Substitutions in a minibinder against a ketosteroid isomerase homolog

The target is a ketosteroid isomerase homolog from Alphaproteobacteria, possibly one domain of the protein. Its site combines helical surfaces with neighboring loops and a strand. All structures and binding effects described here are computational predictions, not measurements.

Target sequence: MFEEKKKVAMRGAASALALGVLVAGSAQADDGGAAGVSMVSSAFYAALNDMLAGTPVSNEIAPLWLDADGVTAQHPIGGRDIGLNTLAGAFDGVASLAEGGEIALQDQAIAIFGDTAVETGVETGQATLAGKEIALEYRVTNVYTRTEDGWRMVHHHTDLSAPIIDLLASLHQ

Starting 68-residue binder: MTRKEVNLILYLKFKELKELIQRSGLKDPKDRKRARKIAREILKILEDNGVDDPYAKFQRKVSKEVLA

Structure prediction before any mutation:
């Protein structure tokens, strides 16, 4: 079972009675299936909800991602961030605008192709950004890779959000 | 302006700066000229408004690198 080493008391399942080891842990470990992807996804969306409350979240976001130069995020306002420090910092940029909101992933689907997982769905909710209330509704794709410590995000991409883009364009003039 | 309005202006300018850097590493002289102008604007806004949120440090670092 998951293991990592030291955490989980545990589950009620006997999934593999493989020789458990060391592990002690557990735990976590290793969940190489869709449930493991869903756990990382849930932590990502929890961080996005903290972001919409105005909290800087780069420290919540960064551990969910692979620490590699090629990771990317493409946002509802457009633009692309390449590399973990840049993309995690971009969520702090959004937090600096945010004054409340809620976001959830609807219609979640997770497909696993070897060591890659692809998650799709629709991000829905609402936010107040720079004093304006905005509805959130746009498709998303999140991509994960398997590592020895579990799944890590490598890519996040949404549709462009016309309400967000229009807000920002009206203020830029 | 409110702090959120200042933060929005910084967000938009920094988004453009990142896009210019990503296009060619600033090898195109027109992109480099625009990026340096934006970097100076970002630094001035950060200083004039005393912006110290966690993202401001990163914006300052990148803007100074563009001007170096």

The binder engages the site through its first and third helices. Each mutant is built on and compared with the reference, the best design so far. Substitutions always refer to the binder.

The first mutant combines p.Leu8Val and p.Leu12Glu in helix 1. Leu8 rests on target Leu97, Leu168 and Leu171, and Leu12 on Leu168 and His172. In this variant, predicted recognition of the target is far poorer than in the reference. No reliable pose emerges, perhaps because a shorter side chain and a charge both suit this leucine-rich patch badly.

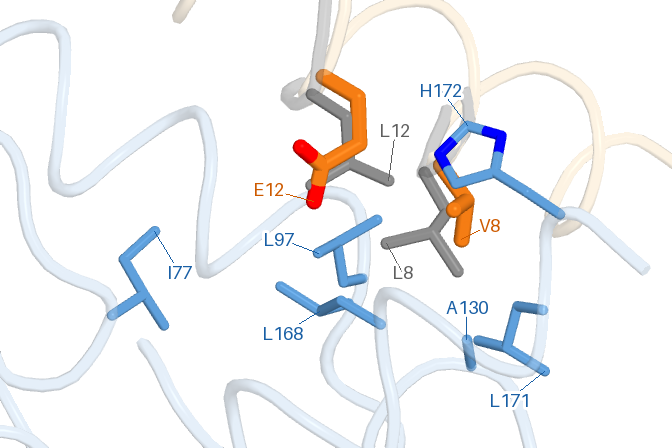
p.Leu8Val and p.Leu12Glu (old side chains gray, new orange) beside target Leu97, Leu168, Leu171 and His172 (blue). Each close-up shows one of several predicted models, with close polar atoms joined by dashes; only those that persist from model to model count as bonds in the text.

Further along helix 1 are p.Glu19Gln and p.Gln22Asn. Glu19 grazes target Gly79, while Gln22 hydrogen-bonds to the Arg80 backbone and touches Ile82. This sequence is predicted to bind more tightly and becomes the reference. Asn22 keeps both interactions, and Gln19 makes no lasting contact. The contacts do not explain the gain.

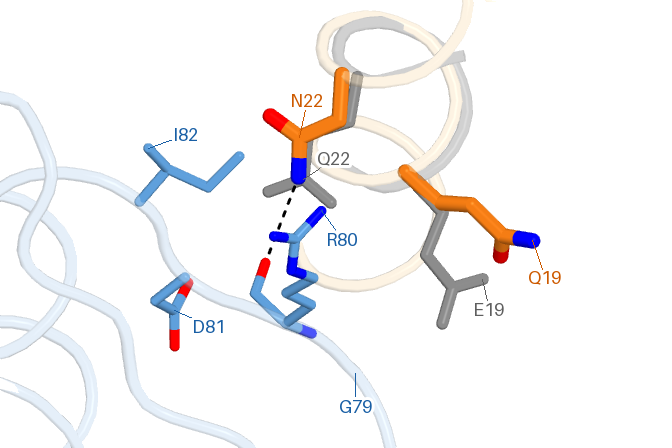
p.Gln22Asn and p.Glu19Gln with target Gly79, Arg80, Asp81 and Ile82.

Next come p.Tyr11Phe and p.Leu12Phe. Tyr11 lies against target Ile77, Gly93, Val94 and Leu97, and Leu12 against Leu168. The pair reduces computed binding. Phe11 trades Val94 for Leu168, and Phe12 adds Leu171 and His172. Binder Lys4 gains a salt bridge to target Glu99 but loses backbone hydrogen bonds to Ser96 and Ala98, leaving the cause unclear.

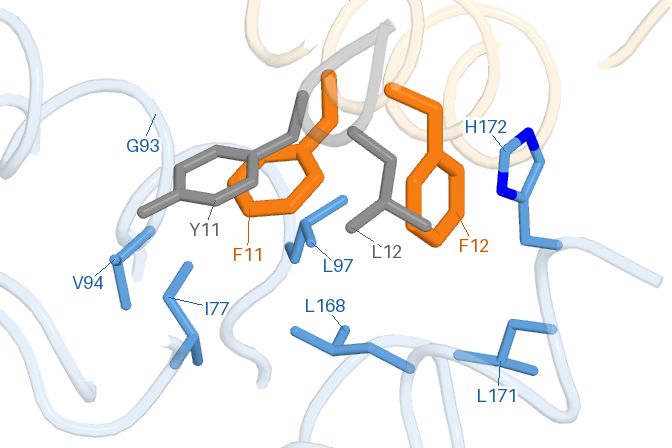
p.Tyr11Phe and p.Leu12Phe with target Ile77, Leu97, Leu168 and His172.

Another mutant joins p.Tyr11Phe to p.Lys15Leu and p.Gln59Leu. Tyr11 has the same partners, Lys15 hydrogen-bonds to the target Ile77 backbone and touches Gly79, and Gln59 in helix 3 has no stable contact. Predicted recognition improves, and all three are carried forward. Phe11 keeps its partners and adds Leu168, Leu15 leans on Ile77, and Leu59 stays unengaged. Lys4 again switches to Glu99. Better nonpolar packing may be responsible, although no substitution is isolated.

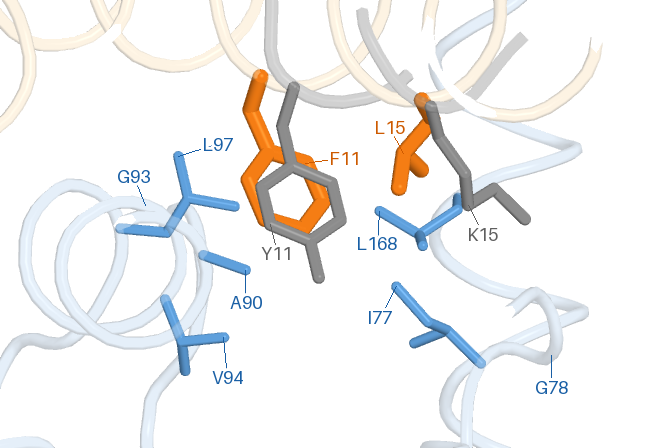
p.Tyr11Phe and p.Lys15Leu with target Ile77, Val94, Leu97 and Leu168.

In helix 3, p.Tyr55Leu and p.Phe58Leu replace rings that cover target Asp92 and Gly93, and Thr86 and Gly89, respectively. This sequence is predicted to bind far more loosely and has no dependable pose. Glycines leave a flat helical surface, which rings probably cover better than branched side chains.

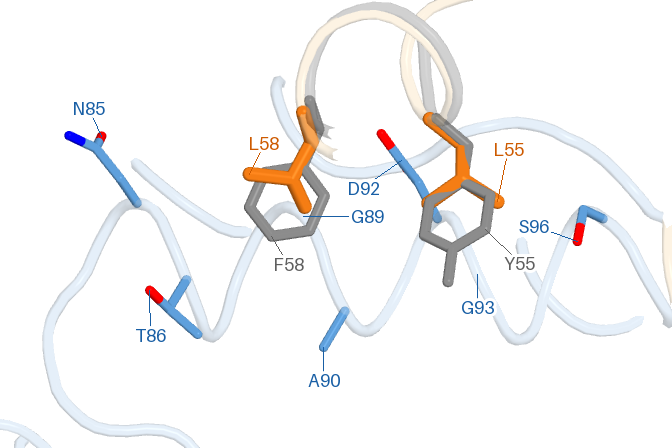
p.Tyr55Leu and p.Phe58Leu, overlaid on the reference pose, with target Thr86, Gly89, Asp92 and Gly93.

The substitutions p.Phe11Met, p.Leu12Tyr and p.Tyr55Gln alter the residues facing the target's Ile77–Leu97 patch, His172 and Asp92–Gly93, respectively. Together they sharply reduce computed binding. The complex cannot be modelled with confidence, plausibly because flexible chains replace the rings at 11 and 55.

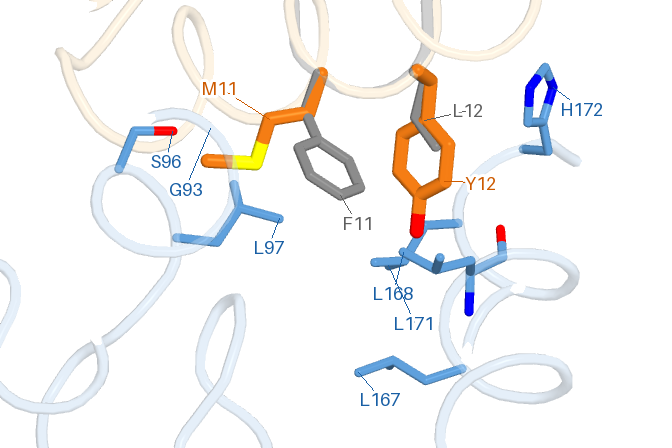
p.Phe11Met and p.Leu12Tyr, overlaid on the reference pose, with target Gly93, Leu97, Leu168 and His172.

With p.Lys18Val and p.Pro54Lys, the changes fall on a salt bridge to target Asp81 and a helix 3 contact with target Pro56. Predicted recognition is much poorer. Val18 only brushes Arg80 and Asp81, while Lys54 retains Pro56 and hydrogen-bonds to Ser58 and Asn59. These bonds apparently cannot offset losing the charge pair or proline's rigidity.

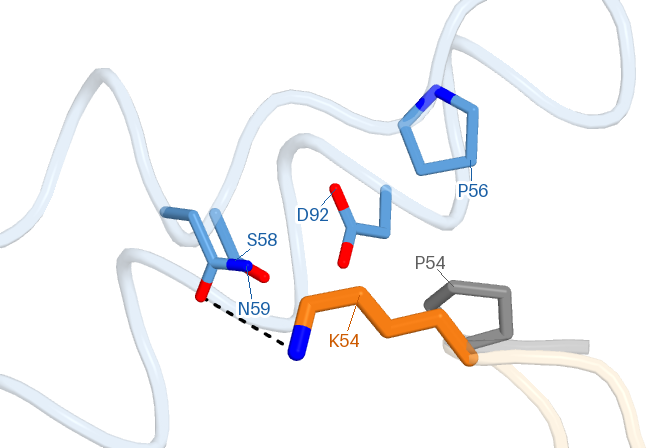
p.Pro54Lys with target Pro56, Ser58 and Asn59.

The next mutant carries p.Leu12Ser and p.Phe14Leu in helix 1. Leu12 contacts target His172, and Phe14 only skims Thr86. The sequence is expected to bind much more loosely. Ser12 hydrogen-bonds to His172, and Leu14 has no persistent contact. An exposed hydrogen bond may be a poor substitute for nonpolar packing, and Phe14 may also support the binder's fold.

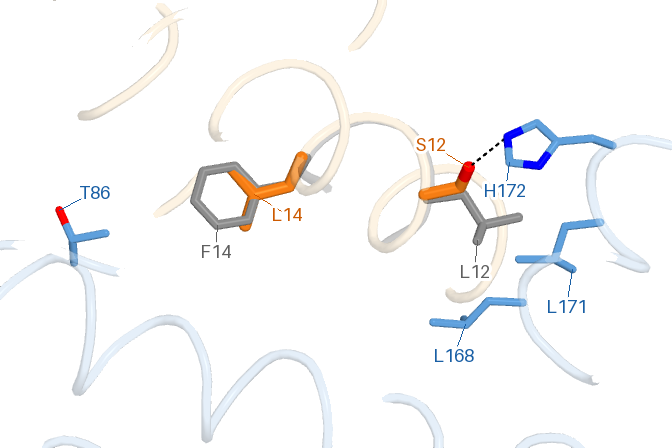
p.Leu12Ser and p.Phe14Leu with target Thr86, Leu168 and His172.

In p.Asn7Leu with p.Leu12Gly, the original Asn7 hydrogen-bonds to the target Ser96 backbone, and Leu12 meets His172. The effect on computed binding is a large reduction. Leu7 touches Ser96 but cannot form that bond, and Gly12 hardly reaches His172. Either loss could matter, as could glycine's tendency to destabilize helices.

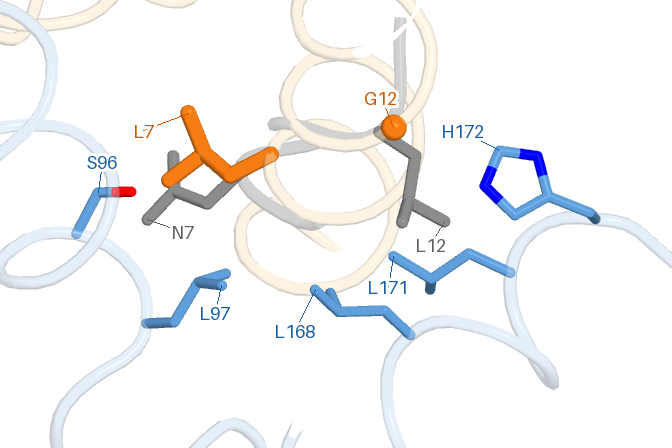
p.Asn7Leu and p.Leu12Gly with target Ser96, Leu168 and His172.

A further mutant combines p.Lys4Arg, p.Phe11Tyr and p.Tyr55Lys. Lys4 pairs with target Glu99, Phe11 occupies the nonpolar patch, and Tyr55 covers Asp92 and Gly93. Predicted recognition is far poorer, with no trustworthy pose. Earlier designs accommodate Tyr11 and arginine keeps the charge, so losing the ring at 55 is the likeliest cause.

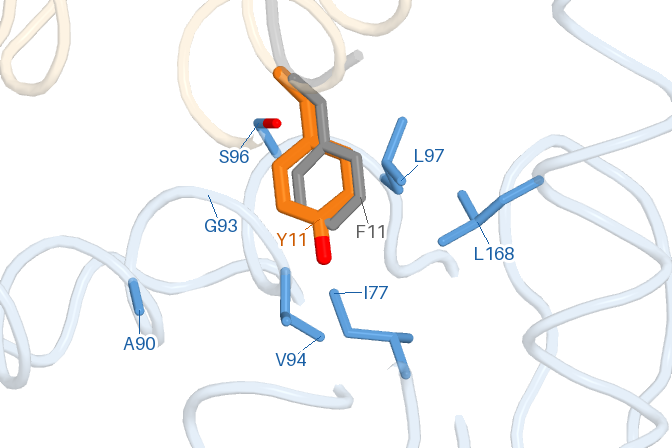
p.Phe11Tyr with target Ile77, Gly93, Val94 and Leu97.

The pair p.Lys18Glu and p.Phe58Leu changes the partner of target Asp81 and the ring over Thr86 and Gly89. This sequence is predicted to bind more loosely. Glu18 brings a like charge close to Asp81, and Leu58 retains only Gly89. Repulsion and reduced coverage may both contribute.

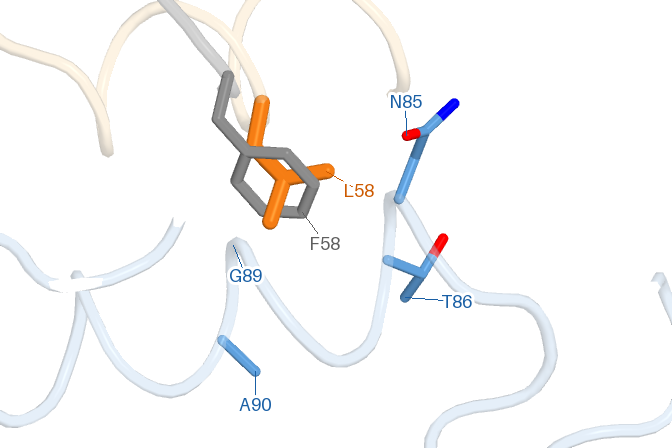
p.Phe58Leu with target Asn85, Thr86, Gly89 and Ala90.

With p.Leu12Arg and p.Phe58Ser, the residues replaced contact target His172, and Thr86 and Gly89, respectively. Computed binding falls steeply. Arg12 hydrogen-bonds to His172, while Ser58 scarcely meets Gly89. Polar groups again seem unable to replace nonpolar packing.

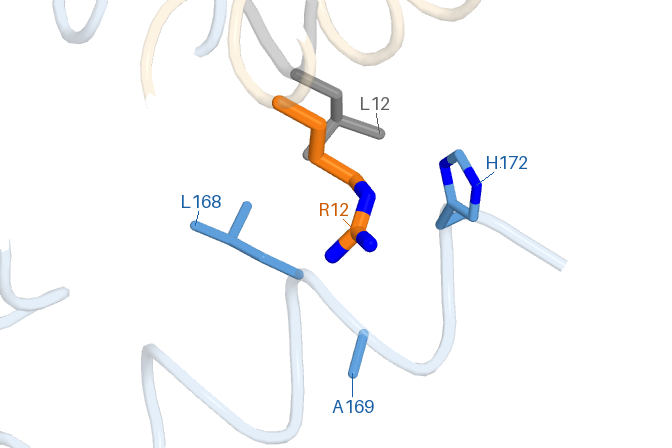
p.Leu12Arg with target Leu168, Ala169 and His172.

The combination p.Phe11Gln, p.Leu15Val and p.Phe58Asn alters both residues that touch target Ile77 and the ring over Thr86 and Gly89. Predicted recognition is much poorer, and the binder's placement is uncertain. The amides and shorter valine probably remove too much hydrophobic surface.

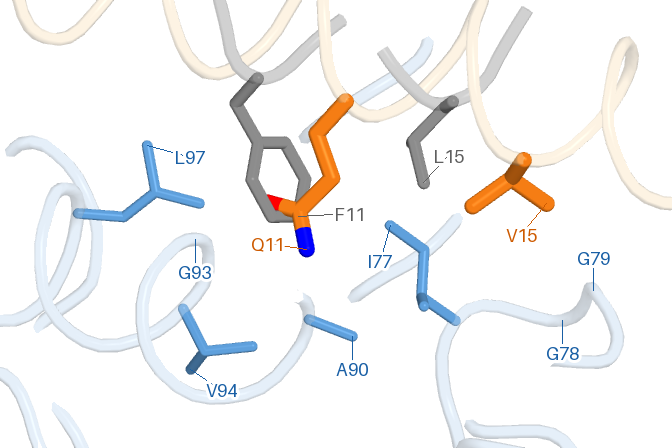
p.Phe11Gln and p.Leu15Val with target Ile77, Gly93, Val94 and Leu97.

Another mutant carries p.Phe11Ile, p.Tyr55Phe and p.Phe58Val, changing the rings on the target's nonpolar patch, Asp92–Gly93 and Thr86–Gly89. It is expected to bind more loosely. Phe55 preserves its contacts, but Ile11 keeps only Gly93 and Leu97, Val58 keeps only Gly89, and Lys4 loses its salt bridge. Hydrophobicity without sufficient reach appears inadequate at 11 and 58.

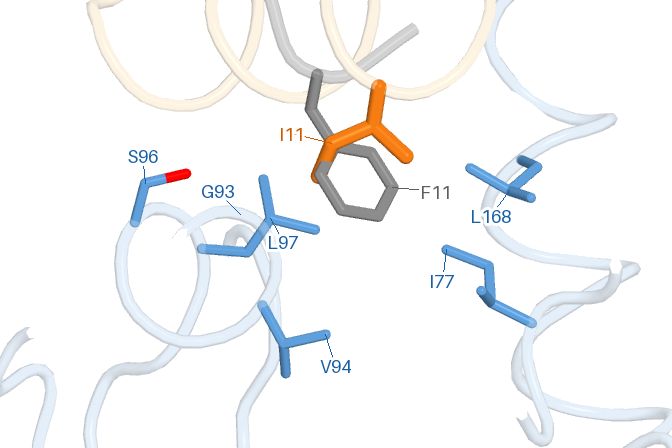
p.Phe11Ile with target Ile77, Gly93, Leu97 and Leu168.

Next, p.Leu12Phe is paired with p.Leu46Ile. Leu12 touches target His172, while Leu46 in helix 2 has no regular target contact. The pair improves computed binding and is retained. Phe12 spans Leu168, Leu171 and His172, and Ile46 remains unengaged. Broader packing is a plausible reason, but Phe11 and Phe12 together fared worse earlier, so any benefit seems to depend on other positions.

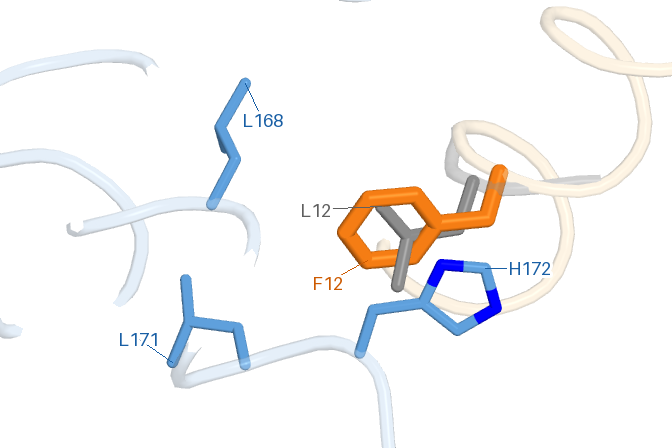
p.Leu12Phe with target Leu168, Leu171 and His172.

This mutant is the best overall, with a confidently modelled interface and far better predicted binding than the start. It carries p.Tyr11Phe, p.Leu12Phe, p.Lys15Leu, p.Glu19Gln, p.Gln22Asn, p.Leu46Ile and p.Gln59Leu.

Final sequence: MTRKEVNLILFFKFLELKQLINRSGLKDPKDRKRARKIAREILKIIEDNGVDDPYAKFLRKVSKEVLA

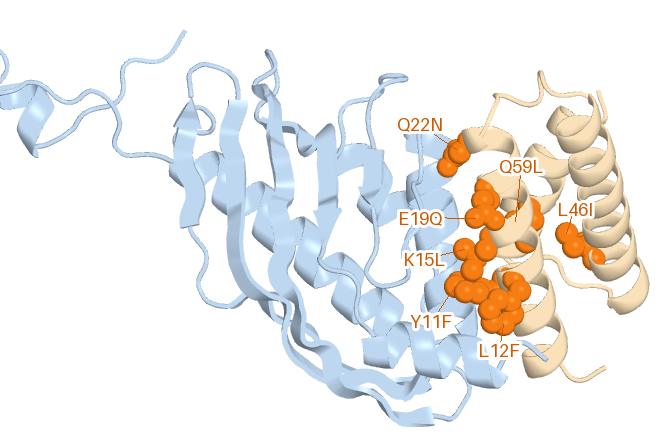
The final complex, with the target pale blue, the binder pale orange and changed side chains as orange spheres.

Because every mutant changes several residues, individual preferences remain inferences. The predictions favor a hydrophobic face on helix 1: binder Leu8, Phe11, Phe12 and Leu15 covering target Ile77, Val94, Leu97, Leu168, Leu171 and His172. On helix 3, they favor aromatic rings at 55 and 58 over target Gly93 and Gly89, with Pro54 against Pro56. Around this core, they favor binder Lys4 and Lys18 opposite target Glu99 and Asp81, and Asn7 and Asn22 bonding to the Ser96 and Arg80 backbones. They disfavor losing the rings at 11, 55 or 58, placing small or polar residues at 12, and removing or reversing the positive charge facing Asp81.